Mutating a nanobody against a Paenibacillus DUF1128 family protein

Target, the DUF1128 family protein: MDLTKPSQENVEYMIEGIKTKLKMASAAAMQASAFSVNNYEDILDVYEVTMGSDRLSISQVEALVSELGRLRQK

Starting nanobody, numbered sequentially along the chain: QVQLVESGGGMVQPGGSLRLSCAASGFTFILYDMSWVRRAPGKGPEWVSTINRNGSTTNYADSVKGRFTISRDNAKNTLYLQMNSLKPEDTALYYCAARRRRSPSAHWGQGTQVTVSS

Computed backbone of the complex, before any changes:
Amino acid sequence: MDLTKPSQENVEYMIEGIKTKLKMASAAAMQASAFSVNNYEDILDVYEVTMGSDRLSISQVEALVSELGRLRQK
Amino acid sequence: QVQLVESGGGMVQPGGSLRLSCAASGFTFILYDMSWVRRAPGKGPEWVSTINRNGSTTNYADSVKGRFTISRDNAKNTLYLQMNSLKPEDTALYYCAARRRRSPSAHWGQGTQVTVSS
């Protein structure tokens, strides 16, 4: 998987990874298909921080989830 | 209402130490690389140090290497600069800055004054 190349496949891969790492319950509003390549670099920032962190506090998880919610396609 | 508020500056004799803090609010701190930049009287900005998002990589200007240590506490949304062996040429207004990796712009604080003199 080459995340340096924007694609919808890579967007959805990253969203599913974030959801798994943050133990997000399956919520319809957080479907991977609701995110687009238009926000690719911001999604990648969230992915890198989320997947690269060994320990996230409750407040950090809440902040990352809030940031992700802002990146959904409207 | 992005805010970066520096503190911990003051007057100190050469050879002394200070610890600067920068409290962040209004943005998701852990997504940002953080830097210290200083501006001496009558001079332009001089980069001092940078720390990456999780704190694993730090970089320093040659003028401060071995004397200053940058750190961050992501649980407290706070950036620090430990300054040891201070010299008169370290006298400056010290700003913290926050930047997303792929953004051309940064958030800046108002600065905290450090004065090193006998």

All structures and binding outcomes here are predictions from modelled complexes, not measurements.

1. Q: How does predicted affinity change with the binder mutations Thr28→Asn + Arg101→Tyr? A: It falls sharply. In the starting binder, Thr28 rests on target Ala63 and Arg101 grazes target Asp45. The mutant has no reliable modelled pose, so contacts cannot explain the drop. The starting design remains the current lead.

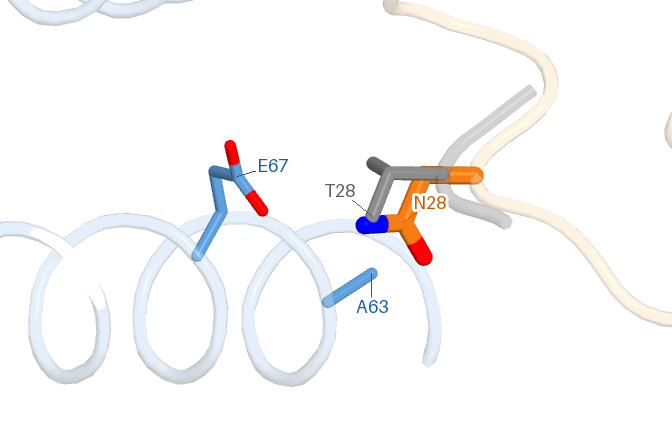
Thr28→Asn near target Ala63 and Glu67, with the old side chain gray, the new one orange and target residues blue. Here and below, any dashes link polar atoms that lie close in one sampled model; a bond that most other predictions lack is treated as absent in the text.

2. Q: Would Thr28→Lys + Leu31→Asn help or hurt the predicted interaction? A: Hurt, badly. No dependable pose emerges. Binder Leu31 normally lies against target Val46, Val49, Leu64 and Glu67, a largely hydrophobic patch that may suit polar asparagine poorly, though Lys28 could share the blame.

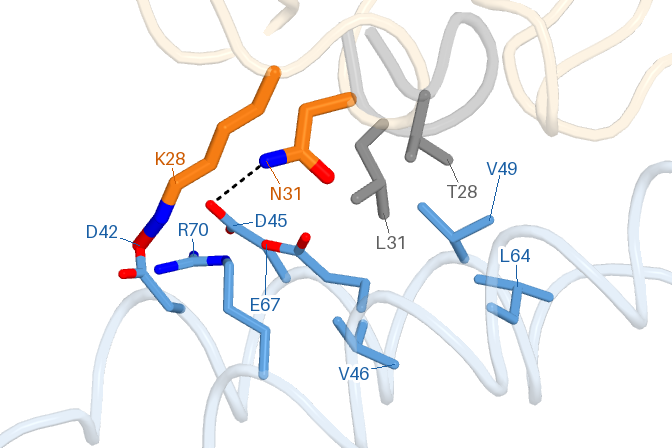
Thr28→Lys + Leu31→Asn with target Val46, Val49, Leu64 and Glu67.

3. Q: Does Thr28→Ile + Arg102→Ser raise predicted binding? A: It does, and this becomes the current lead. Binder Ile28 reaches target Glu67 as well as Ala63. Serine gives up arginine's salt bridges to target Asp45 and Glu48 but hydrogen-bonds to Asp42 and Asp45, while binder Arg100 gains a hydrogen bond to the target Asp42 backbone. Either mutation could account for the gain.

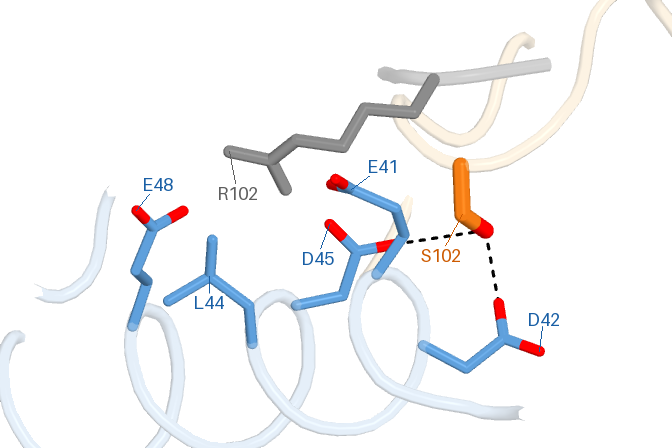
Arg102→Ser with target Glu41, Asp42, Asp45 and Glu48.

4. Q: What happens to predicted affinity with Ile28→Thr + Arg53→Lys? A: It falls. The smaller threonine only brushes target Ala63, and lysine keeps the salt bridge to target Asp45 but loses the one to Glu48. A new bridge from binder Arg101 to target Asp45 apparently fails to compensate.

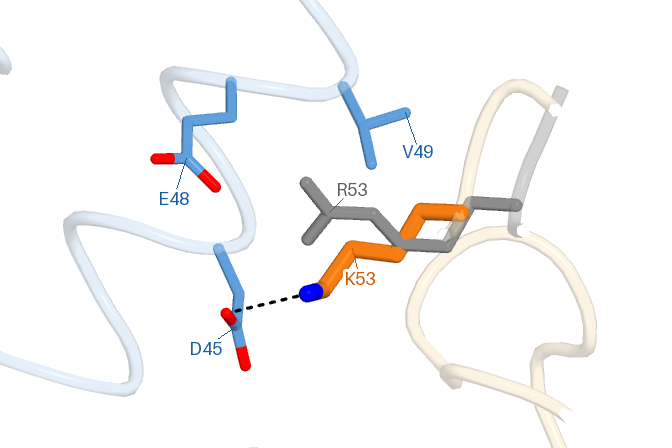
Arg53→Lys with target Asp45, Glu48 and Val49.

5. Q: Would Arg53→Asn + Ser102→Arg help or hurt modelled binding? A: Hurt, by a wide margin. Neutral asparagine still touches target Val49 but forfeits the salt bridges to Asp45 and Glu48. Arginine at 102 replaces serine's hydrogen bonds with a bridge to target Asp45. Losing the charge at binder position 53 plausibly contributes on so acidic a surface.

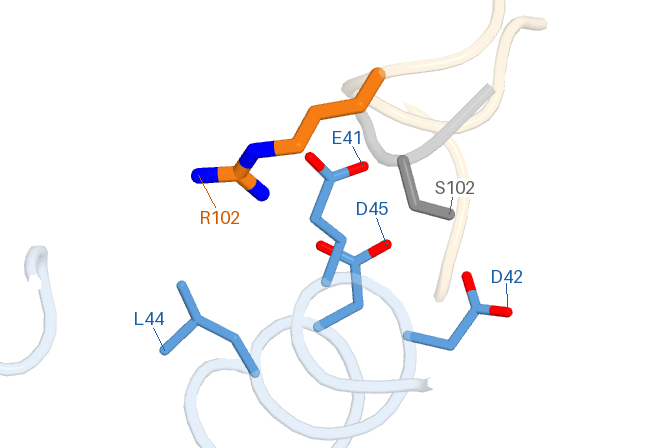
Ser102→Arg with target Glu41, Asp42, Leu44 and Asp45.

6. Q: Does Ser102→Arg + Ser103→Asp raise predicted binding? A: It doesn't; it lowers it. Binder position 102 keeps its contact with target Glu41 but loses its hydrogen bonds to Asp42 and Asp45, a possible cause. Binder position 103 has no lasting target contact in either form.

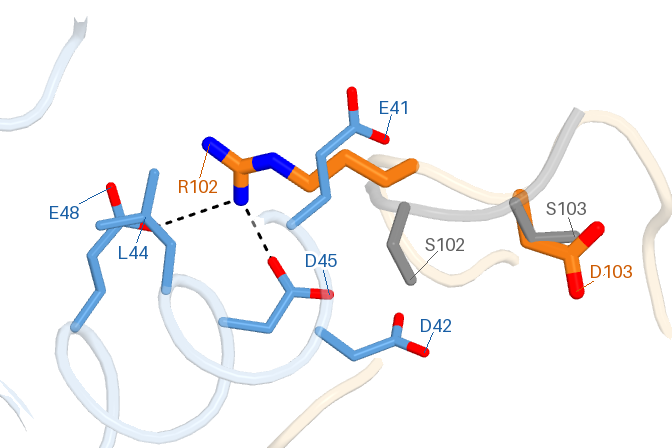
Ser102→Arg + Ser103→Asp with target Glu41, Asp42 and Asp45.

7. Q: How does predicted affinity respond to Arg53→Lys + Asn54→Leu? A: It rises, giving a new current lead. Here lysine retains the salt bridges to both target Asp45 and Glu48. Leucine settles onto target Gly52, which asparagine hardly reached; glycine's lack of a side chain may leave room for it. Binder Arg101 also engages target Glu41, Leu44 and Asp45, while binder Ser102 keeps only its hydrogen bond to target Asp42.

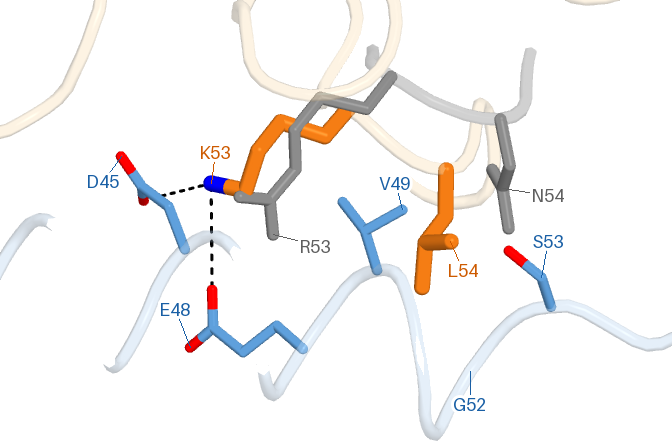
Arg53→Lys + Asn54→Leu with target Asp45, Glu48, Val49 and Gly52.

8. Q: Would Ile28→Thr + Ile30→Phe + Ser56→Thr + Ser102→Lys help or hurt the predicted interaction? A: Hurt. Binder Phe30 adds contact with target Ala63, but Thr28 nearly loses it. Binder Lys102 lies against target Glu41 without serine's hydrogen bond to Asp42, and binder position 56 stays clear of the target. The changes at 28 and 102 are plausible culprits, but neither is isolated.

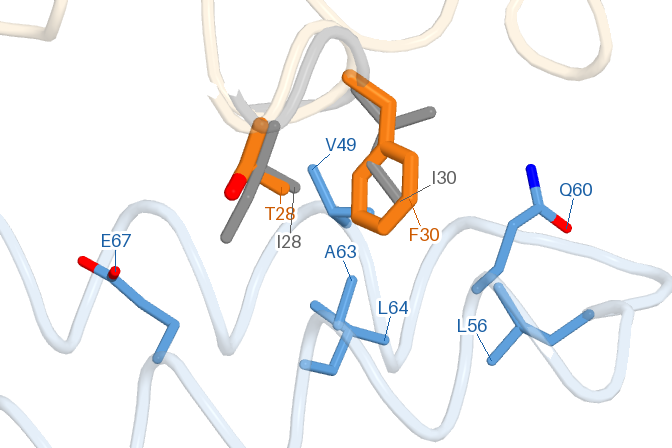
Ile28→Thr + Ile30→Phe with target Val49, Gln60, Ala63 and Leu64.

9. Q: Does Ile30→Phe + Asp33→Val + Arg99→Lys + Ala106→Pro raise predicted binding? A: It does, and all four pass into the current lead. Phenylalanine covers target Val49, Gln60 and Leu64, as isoleucine did, and the other three positions make no stable target contact before or after. Binder Lys53 gains packing against target Glu48, while binder Leu31 and Asn74 lose contacts with target Leu64 and Gln60, respectively. These shifts do not clearly explain the improvement.

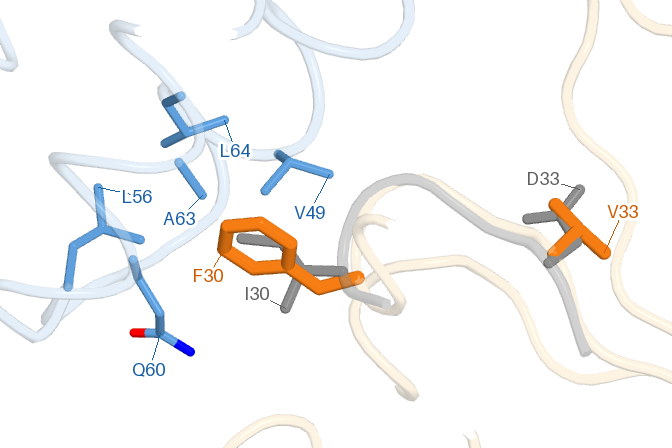
Ile30→Phe + Asp33→Val with target Val49, Gln60 and Leu64.

10. Q: What does Phe30→Met + Ser103→Asp do to predicted affinity? A: It holds roughly steady, so the current lead stays. Methionine meets the same target residues, Val49, Gln60 and Leu64, and binder position 103 remains unengaged. The patch appears to accept more than one hydrophobic shape.

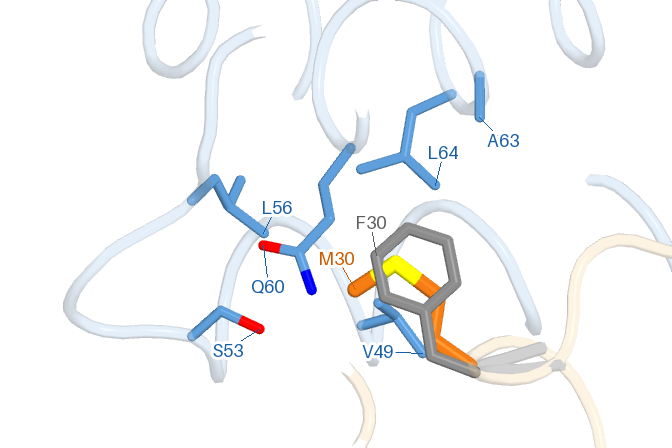
Phe30→Met with target Val49, Gln60 and Leu64.

11. Q: Would Lys53→Arg + Ser102→Arg help or hurt computed binding? A: Hurt. Binder Arg53 preserves the salt bridges to target Asp45 and Glu48 but no longer packs against Glu48. Binder Arg102 replaces serine's hydrogen bond to target Asp42 with a salt bridge, and hydrogen-bonds to target Asn39 and the Asn38 backbone. Lost packing, including binder Leu31 on target Asp45, may outweigh these additions.

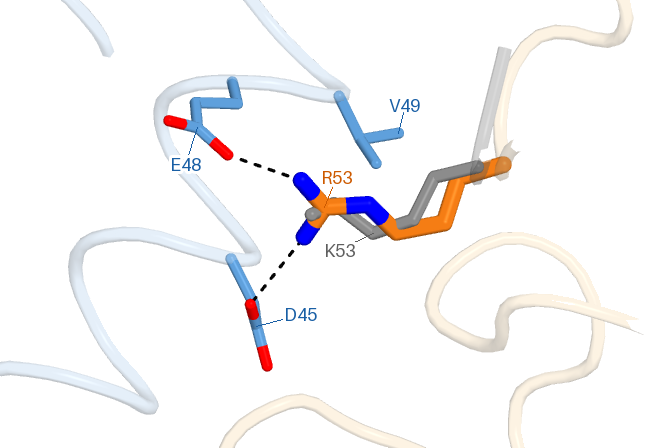
Lys53→Arg with target Asp45, Glu48 and Val49.

12. Q: Does Val33→Asp + Leu54→Gly raise predicted binding? A: It doesn't; it lowers it greatly. Glycine loses leucine's contact with target Gly52, and neighbouring binder Lys53 lets go of target Glu48, perhaps because the loop is more flexible. Binder position 33 still makes no steady contact, though its restored negative charge could be unfavorable near an acidic target.

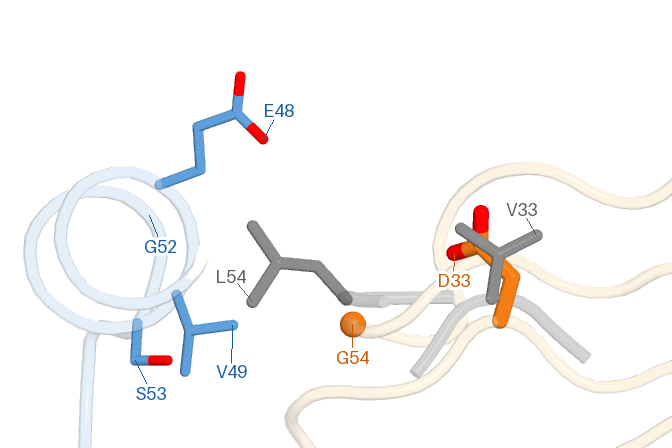
Val33→Asp + Leu54→Gly with target Glu48, Val49 and Gly52.

13. Q: How does predicted affinity change with Arg100→Lys + Ser102→Lys? A: It falls. Binder Lys100 still bridges to target Asp42 and Glu67 but lacks arginine's packing, its bridge to Asp45 and its hydrogen bond to the Asp42 backbone. Binder Lys102 trades serine's hydrogen bond for glancing contacts. At 100, arginine's broad guanidinium group probably serves more partners than lysine's amine can.

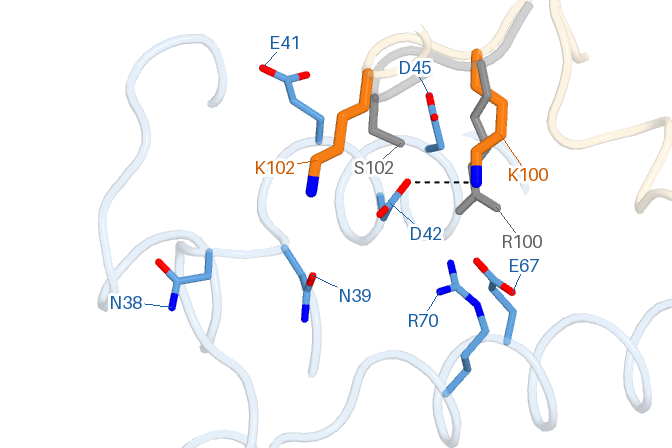
Arg100→Lys + Ser102→Lys with target Asp42, Asp45 and Glu67.

14. Q: Would Ile28→Val + Leu54→His help or hurt the modelled interaction? A: Hurt, severely. The shorter valine scarcely reaches target Ala63. Histidine keeps contact with target Gly52 and adds Val49 and a hydrogen bond to the Glu48 backbone, while binder Lys53 stops packing against Glu48. The contacts alone do not explain so large a drop.

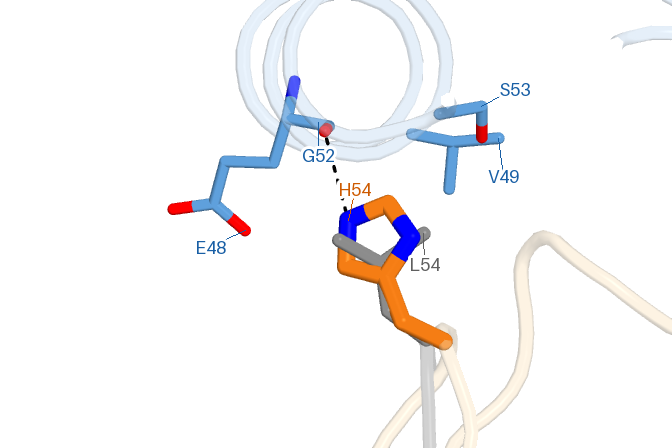
Leu54→His with target Glu48, Val49 and Gly52.

15. Q: Does Phe30→Ile + Leu31→Thr + Arg100→Trp + Ser102→Asp raise predicted binding? A: It doesn't; it lowers it steeply, and the binder shifts position. Binder Ile30 keeps phenylalanine's partners, but Thr31 and Asp102 lose steady contact with the target. Tryptophan cannot form arginine's salt bridges to target Asp42, Asp45 and Glu67. Removing a positive charge while adding a negative one likely suits this acidic face poorly.

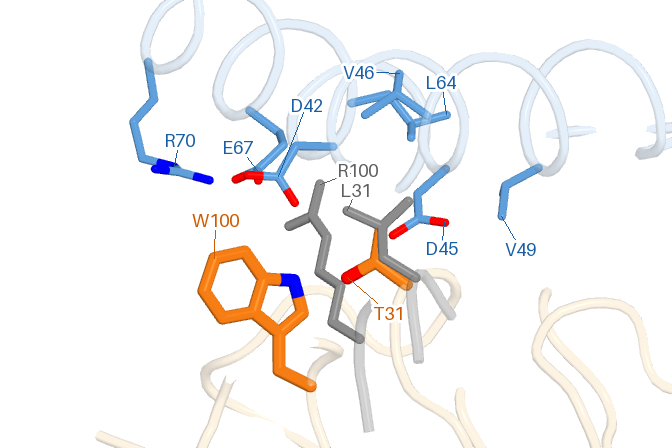
Leu31→Thr + Arg100→Trp with target Asp42, Asp45, Val46 and Glu67.

16. Q: What happens to predicted affinity with Phe30→Trp + Leu31→Val? A: It falls sharply. In the current lead, these neighbours together cover target Asp45, Val46, Val49, Gln60, Leu64 and Glu67. Tryptophan may be too bulky or valine too short, but the mutant yields no trustworthy pose in which to check.

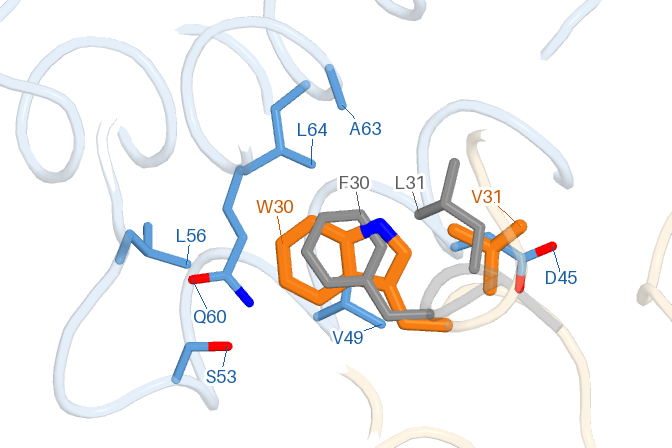
Phe30→Trp + Leu31→Val with target Asp45, Val49, Gln60 and Leu64.

The best design overall comes from round 9: QVQLVESGGGMVQPGGSLRLSCAASGFIFFLYVMSWVRRAPGKGPEWVSTINKLGSTTNYADSVKGRFTISRDNAKNTLYLQMNSLKPEDTALYYCAAKRRSSPSPHWGQGTQVTVSS

It carries Thr28→Ile + Ile30→Phe + Asp33→Val + Arg53→Lys + Asn54→Leu + Arg99→Lys + Arg102→Ser + Ala106→Pro. Its predicted binding is far better than the starting design's, with moderate confidence in the modelled interface.

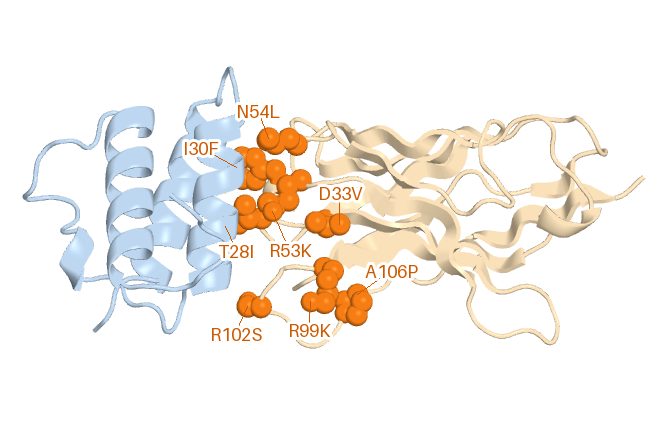
The final complex, with the target pale blue, the binder pale orange and side chains that differ from the start as orange spheres.

The predictions favor a binder that meets the target's acidic helical surface with well-placed positive charges and covers the adjoining nonpolar patch. Binder Lys53 and Arg101 pair with target Asp45 and Glu48, and binder Arg100 with target Asp42, Asp45 and Glu67. The favored hydrophobic residues are isoleucine at 28 against target Ala63, phenylalanine or methionine at 30 against target Val49 and Leu64, leucine at 31 against target Val46 and Val49, and leucine at 54 over target Gly52. At 102, they favor a small serine that hydrogen-bonds to target Asp42.

The predictions argue against a charged residue at 102, even a positive one, as well as losing the charge at 53, replacing Arg100 or Leu54, and putting smaller or polar residues at 28 and 31. Because every round combines mutations, these single-position preferences remain inferences.